Edits to a minibinder against a bacterial lysozyme

Target, bacterial lysozyme: MRLDDLGKQFIKDEEGLVLTAYLCPASVWTIGYGNTYYLDNSKVKKGDKITKEQAVKLFESKLGFYENTVSKNIKVELNQNKFNALVSFCYNVGASAFLSSTLLKKVNVNADDELIAKEFSKWIYAKGKVLPVLQARRKREIKLFIR

Starting binder: QKEEDLEILRSLLDGGDDLTVFERMMILQKKAIRIINRLHEGDDEESLEKAQKKFAKLAKIMEKKSSEVYKLSDKAEKEKVFEELVNEVVELLQ

Computed backbone of the complex, before any changes:
Amino acid sequence: MRLDDLGKQFIKDEEGLVLTAYLCPASVWTIGYGNTYYLDNSKVKKGDKITKEQAVKLFESKLGFYENTVSKNIKVELNQNKFNALVSFCYNVGASAFLSSTLLKKVNVNADDELIAKEFSKWIYAKGKVLPVLQARRKREIKLFIR
Amino acid sequence: QKEEDLEILRSLLDGGDDLTVFERMMILQKKAIRIINRLHEGDDEESLEKAQKKFAKLAKIMEKKSSEVYKLSDKAEKEKVFEELVNEVVELLQ
């Protein structure tokens, strides 16, 4: 499966778009939808500018890895909204965390949507602390999954 | 929705001892970028220009406050700079 336009827009909205390189607090130059490398694996540098079209192309190239990770590891039939929500989750938490998650295990046994929503809701911590920013994202992903 | 987003930014002041100021600054920046994109939705030149002006201001604020935090060794002083950062970013986004 691949993301549809609504799924792509959902993840773009979660990541945010910046067309001029900015420095994150970790001292890494960032551009587009959170990209630190270009398609040729060169690093983003101070003063770099890209168009929206270039940012979308960078995003879509990065997105393919997460689409493949979800598509290859789902053992059940999903509707488009459920696939889109799972790719957003995988994009946010990383492929390794997604692949080992209880969320994926419950999806693959056709667990009820309420049980799967509970698994999404567990992914709200950084260093043992609940983050409202993660809670808000999980709630939006659950809403998409159940839609 | 804007009010809910600003409340989430302010909640980072209560991040406690488990998250460093640095880690909370990274979360703040990403959330602020998302808010700017929502405030200036659209593909027209005017919307893009408004968003880029706010990103430039955000980048300046972040760079200044990051520099101030890196110069400090005292946790309480770092927290004060972070409080100033949150207030300036919330002001920018209002």

All structures and binding outcomes were predicted by computer modelling of the interface, not measured.

In the Leu19Glu design, the binder's predicted hold on the target was far weaker than that of the starting baseline. Leu19, in a binder loop, had packed against target Ala126, Lys127 and Leu131, and with glutamate the binder could not be placed reliably. Despite the lysine, this patch probably needs a nonpolar partner.

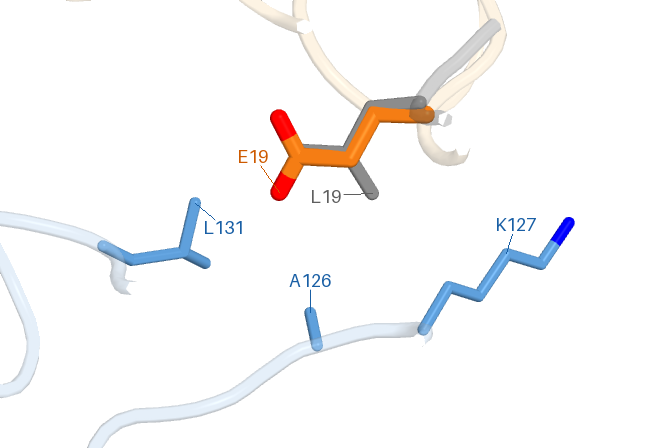
Leu19Glu overlaid on the baseline pose, with the old side chain gray, the new one orange and target Ala126, Lys127 and Leu131 blue. Throughout, dashed lines are the polar contacts of just the one model drawn; only those that persist from model to model count as bonds in the text.

With Gly15Lys and Glu23His, the binder was predicted to fall far short of the baseline. Loop residue Gly15 had only grazed target Lys129, while Glu23 in helix 2 had formed a salt bridge with target Lys127. No dependable pose emerged. Removing an acid and adding a positive charge near these lysines could each have hurt.

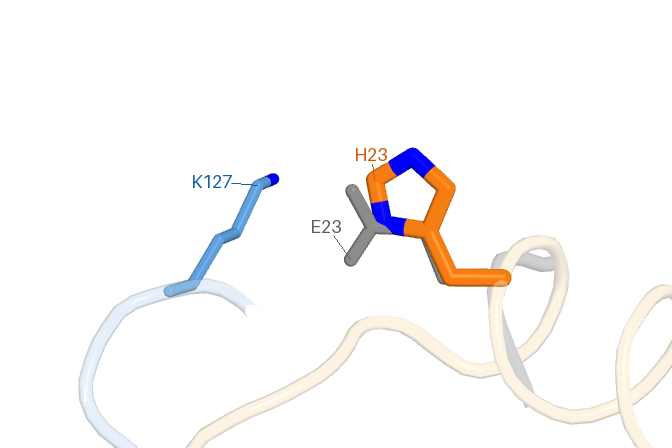
Glu23His overlaid on the baseline pose, beside target Lys127.

Taken on its own, Lys30Arg appeared to disfavor predicted binding. Lys30 in helix 2 had rested against target Glu15 and formed a salt bridge with it, whereas the arginine design had no reliable placement. Since the charge was preserved, the bulkier guanidinium group may have suited this pairing less well.

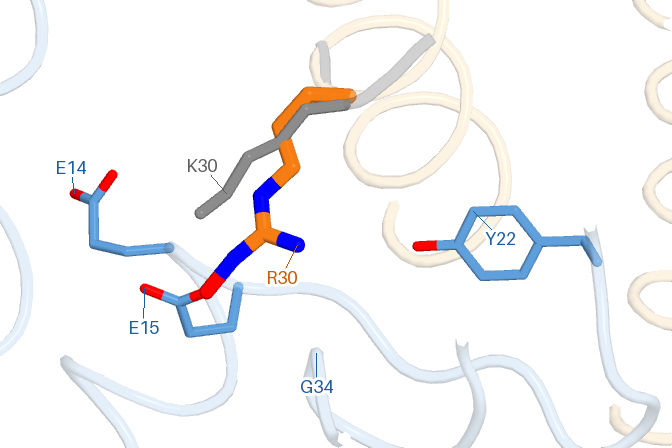
Lys30Arg with target Glu14, Glu15, Tyr22 and Gly34.

Predicted binding deteriorated after Gln29Leu. Gln29 in helix 2 had lain against target Tyr22 and hydrogen-bonded to the backbone of target Leu23. The new pose was uncertain, but a leucine side chain cannot make that bond, which may explain the loss.

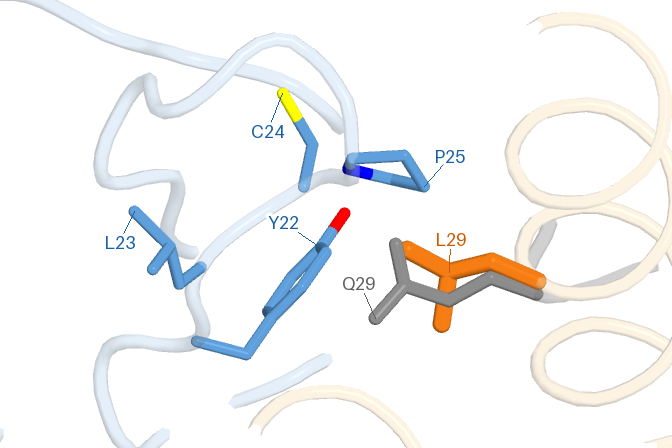
Gln29Leu with target Tyr22, Leu23, Cys24 and Pro25.

In the design carrying Asp14Trp and Gln29Ile, the modelled hold was far weaker. Asp14 in helix 1 had made only marginal contact with target Lys129, and isoleucine removed the amide through which Gln29 reached the target backbone. The complex could not be modelled with confidence, and the effect of losing that amide could not be separated from that of the bulky tryptophan.

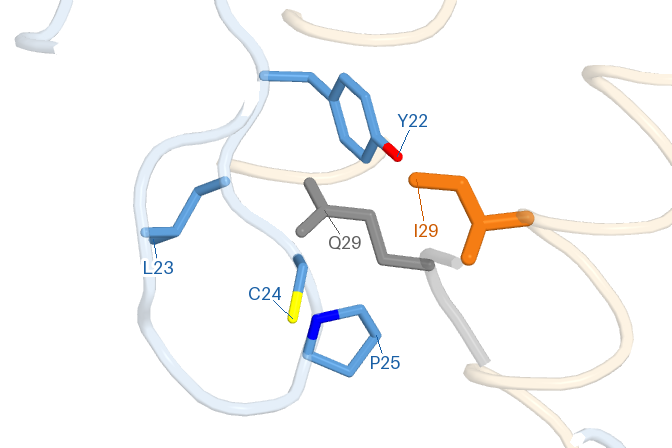
Gln29Ile with target Tyr22, Leu23, Cys24 and Pro25.

When Glu63Asp was assessed, the binder underperformed the baseline by a wide predicted margin. Glu63 in helix 3 had scarcely reached target Leu23 and Trp29, and the shorter acid gave no trustworthy pose. Such faint contacts did not explain so large a drop.

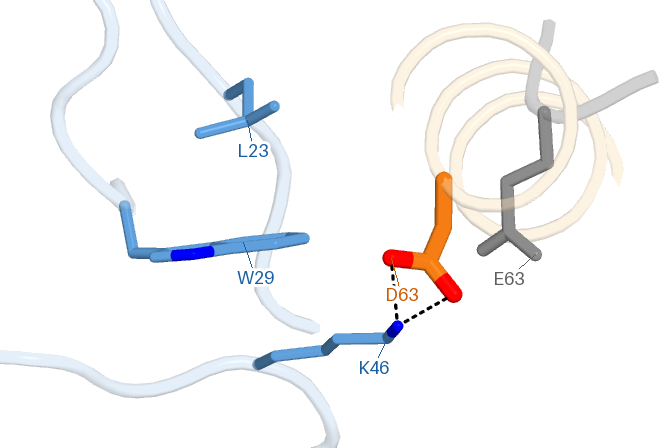
Glu63Asp with target Leu23, Trp29 and Lys46.

Taken together, Gly16Glu and Met25Trp appeared to disfavor computed binding strongly. Gly16 in the binder loop had brushed target Lys129, and Met25 in helix 2 had packed against target Pro25. No reliable arrangement was found afterwards. The rigid indole may have crowded the proline, or the loop may have needed glycine's flexibility.

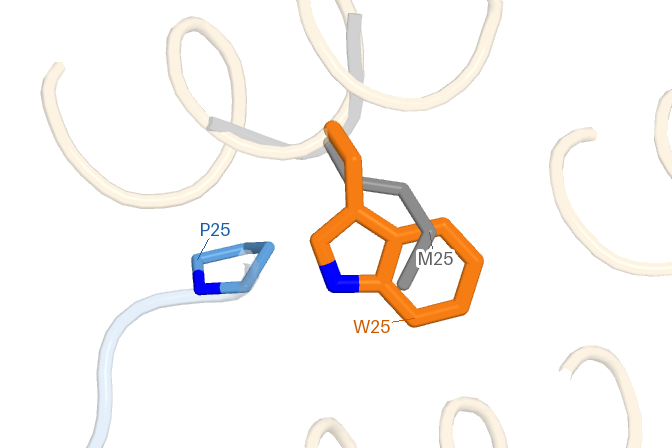
Met25Trp overlaid on the baseline pose, beside target Pro25.

Modelled binding deteriorated sharply after Ile33Leu. Ile33 in helix 2 had sat against target Gly16, Val18 and Tyr22, while the leucine design could not be positioned with confidence. The two side chains match in size and are both hydrophobic, so the site probably responded to where the chain branches.

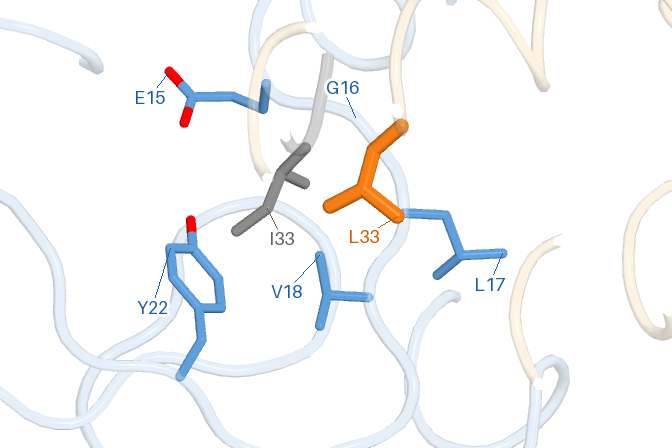
Ile33Leu with target Glu15, Gly16, Leu17, Val18 and Tyr22.

With Leu19Glu and Glu23Gln, the binder's expected hold was far weaker. The edits put a charge at the contact with target Ala126, Lys127 and Leu131 and neutralized the salt-bridge partner of Lys127, leaving the pose unresolved. Leu19Glu alone had already caused a large loss, so the role of Glu23Gln remained unknown.

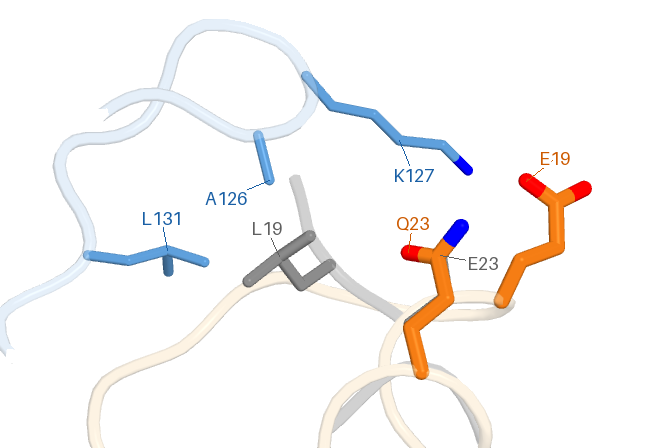
Leu19Glu and Glu23Gln overlaid on the baseline pose, with target Ala126, Lys127 and Leu131.

The Phe22Ile design was predicted to outperform the baseline by a wide margin. Both side chains packed against target Pro25 from helix 2. Elsewhere, binder Asp18 gained contact with target Lys127, and binder Lys31 with target Val133. A compact aliphatic group may have let the helix settle better than the aromatic ring had. This design became the baseline.

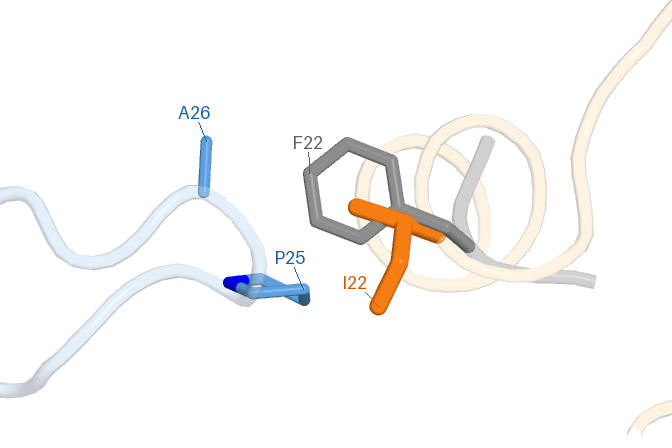
Phe22Ile with target Pro25 and Ala26.

As a pair, Asp18Ala and Lys31Glu appeared to favor predicted binding. Loop position 18 shifted its contact from target Lys127 to Lys129. In helix 2, Glu31 still touched target Val133 but no longer set a positive charge near target Arg140, plausibly relieving repulsion, although neither edit was tested alone.

In helix 3, binder Leu48 gained contact with target Leu19, and binder Gln52 formed hydrogen bonds to the target backbone at Leu17 and Leu19. Meanwhile, binder Arg34 lost its hydrogen bond to target Asp13 and its salt bridge with target Glu14, and binder Asn37 stopped packing against target Leu17. Both edits were carried forward.

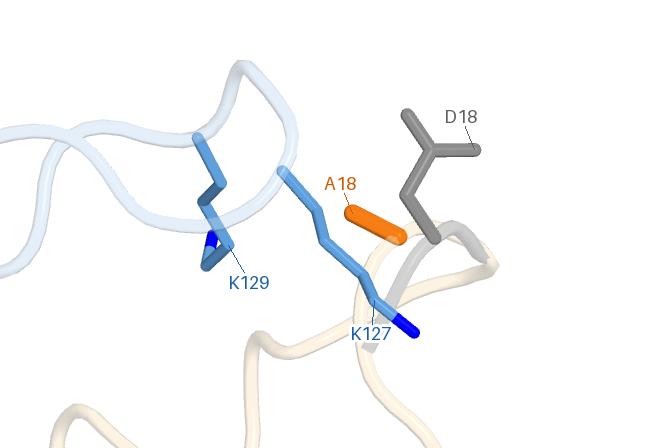
Asp18Ala with target Lys127 and Lys129.

Computed binding remained comparable after Met26Ser. Met26 in helix 2 had covered target Pro25 and Ala26. Serine kept only the proline contact, while binder Arg34 gained contact with target Arg140. The long side chain therefore seemed dispensable, but the baseline was retained.

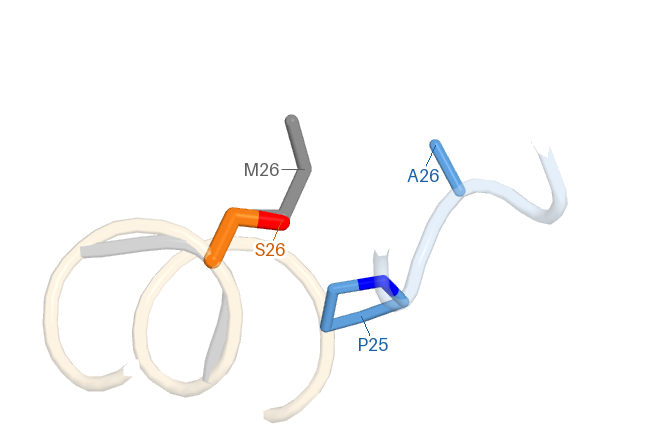
Met26Ser with target Pro25 and Ala26.

In the design with Ala18Ile and Tyr70Gln, the predicted hold was essentially unchanged. Ile18 reached target Lys127 as well as Lys129, and binder Arg34 met target Arg140. In helix 3, Gln70 lost the tyrosine's hydrogen bond to the backbone of target Pro25 and only skimmed Pro25 and Ser27. These effects may have cancelled or each been small, and neither edit was kept.

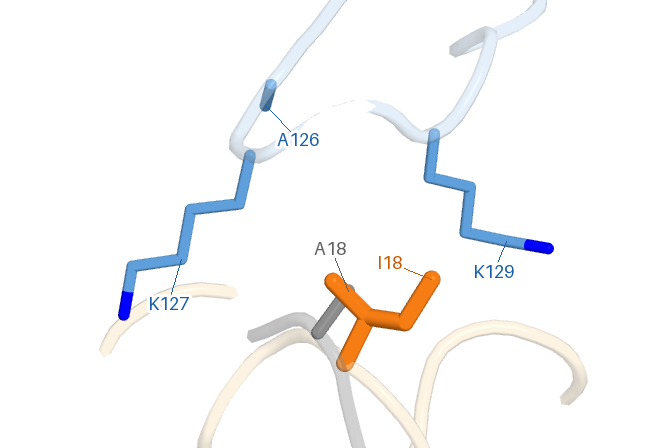
Ala18Ile with target Ala126, Lys127 and Lys129.

With Ile33Met, the binder was predicted to perform like the baseline. Methionine preserved contact with target Gly16 and Tyr22 but not Val18. Binder Gln29 also lost its hydrogen bond to target Leu23, and binder Met62 its contact with target Pro25. Flexible methionine may have adapted where leucine could not, though they were tried on different baselines. Ile33 stayed.

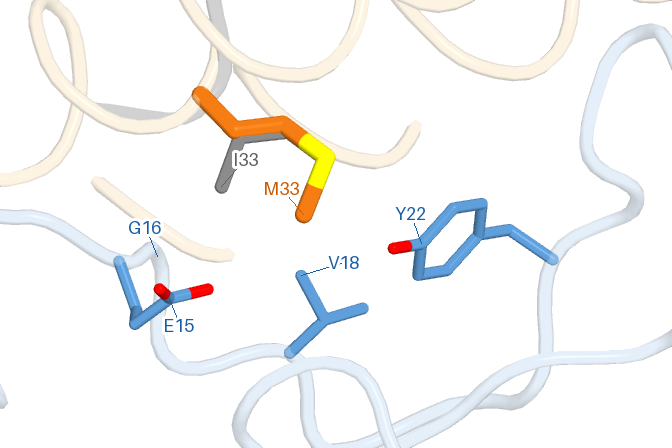
Ile33Met with target Glu15, Gly16, Val18 and Tyr22.

By itself, Phe55Leu appeared to favor modelled binding. Phe55 in helix 3 had touched target Leu17 and Val18, whereas leucine touched only Val18. Binder Asn37 regained its packing against Leu17 and binder Gln52 reached Val18, although binder Met62 left target Pro25. The smaller side chain may have let its neighbors approach this target loop. The edit joined the baseline.

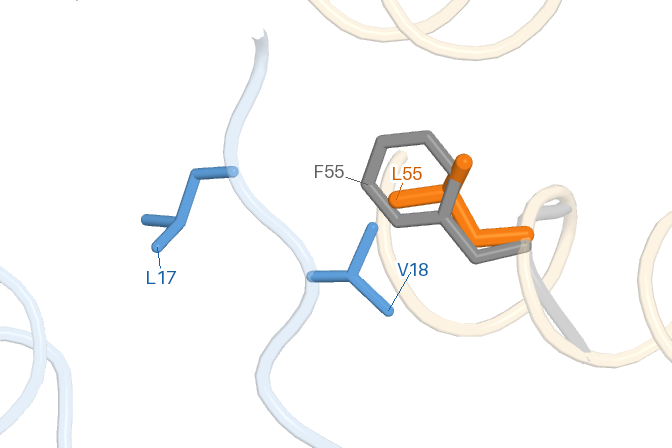
Phe55Leu with target Leu17 and Val18.

Predicted binding stayed about level after Ser11Ala and Ala18Gly. Position 11 in helix 1 packed against target Pro132 with either side chain, suggesting that the hydroxyl mattered little. Ala18 by now only grazed target Lys127 and Lys129, and glycine grazed Lys127 alone. Binder Leu19 picked up contact with target Leu131, but neither edit was adopted.

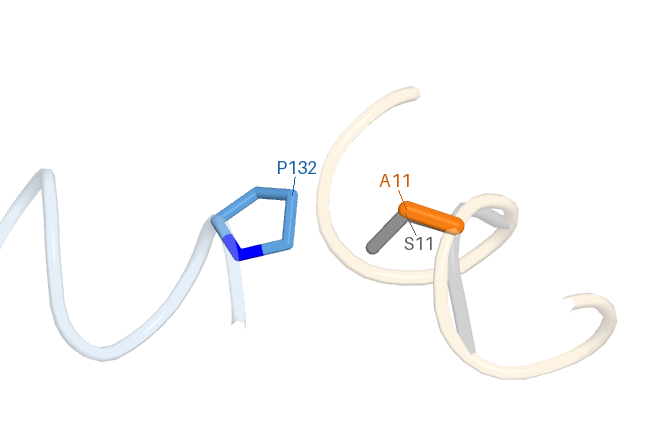
Ser11Ala with target Pro132.

In the Glu63Asn design, the computed hold was about the same. In this baseline Glu63 packed against target Leu23, which asparagine hardly reached. Neither that contact nor the charge seemed essential, and shortening alone was thus an unconvincing explanation for the earlier loss with aspartate. Glu63 was retained.

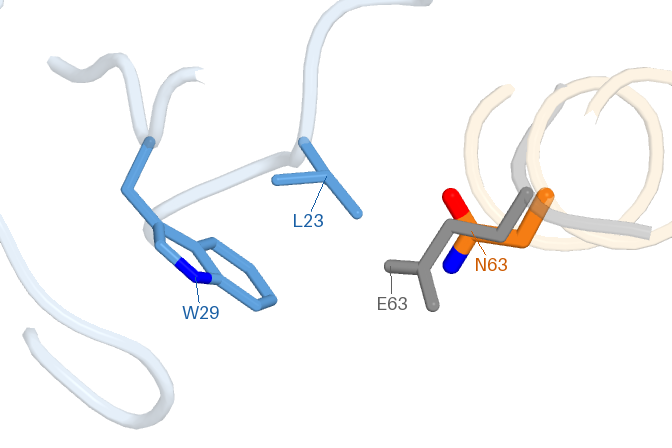
Glu63Asn with target Leu23 and Trp29.

The best design combined Asp18Ala, Phe22Ile, Lys31Glu and Phe55Leu. Its interface was modelled with confidence, and its predicted binding was far better than that of the starting binder.

Final binder: QKEEDLEILRSLLDGGDALTVIERMMILQKEAIRIINRLHEGDDEESLEKAQKKLAKLAKIMEKKSSEVYKLSDKAEKEKVFEELVNEVVELLQ

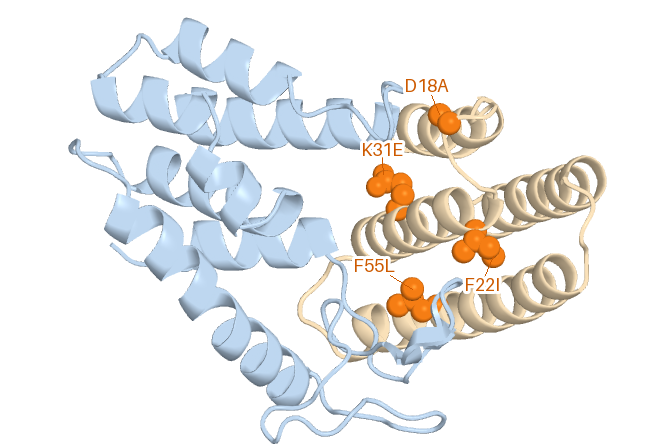
The whole final complex, with the target pale blue, the binder pale orange and the side chains that differ from the start as orange spheres.

Overall, the predictions favored medium-sized aliphatic side chains against the target's loops: binder Leu19 at target Ala126 and Lys127, Ile22 at Pro25, Ile33 at Gly16, Val18 and the nearby Tyr22, and Leu55 at Val18. Among polar binder residues, they favored lysine at 30 opposite target Glu15 and glutamine at 29 beside target Tyr22, although the glutamine's hydrogen bond was absent from the final model. Glutamates at 23 and 31, near target Lys127 and Arg140, had support only from combined edits. Binder positions 11, 18, 26 and 70 tolerated the changes tried, and 33 accepted methionine.

The predictions argued against phenylalanine at binder positions 22 and 55, glutamate at 19, leucine at 29 and, less certainly, tryptophan at 14 or 25. Even the conservative edits Lys30Arg, Ile33Leu and Glu63Asp were disfavored on the starting binder, so chemical similarity alone was a poor guide at this interface.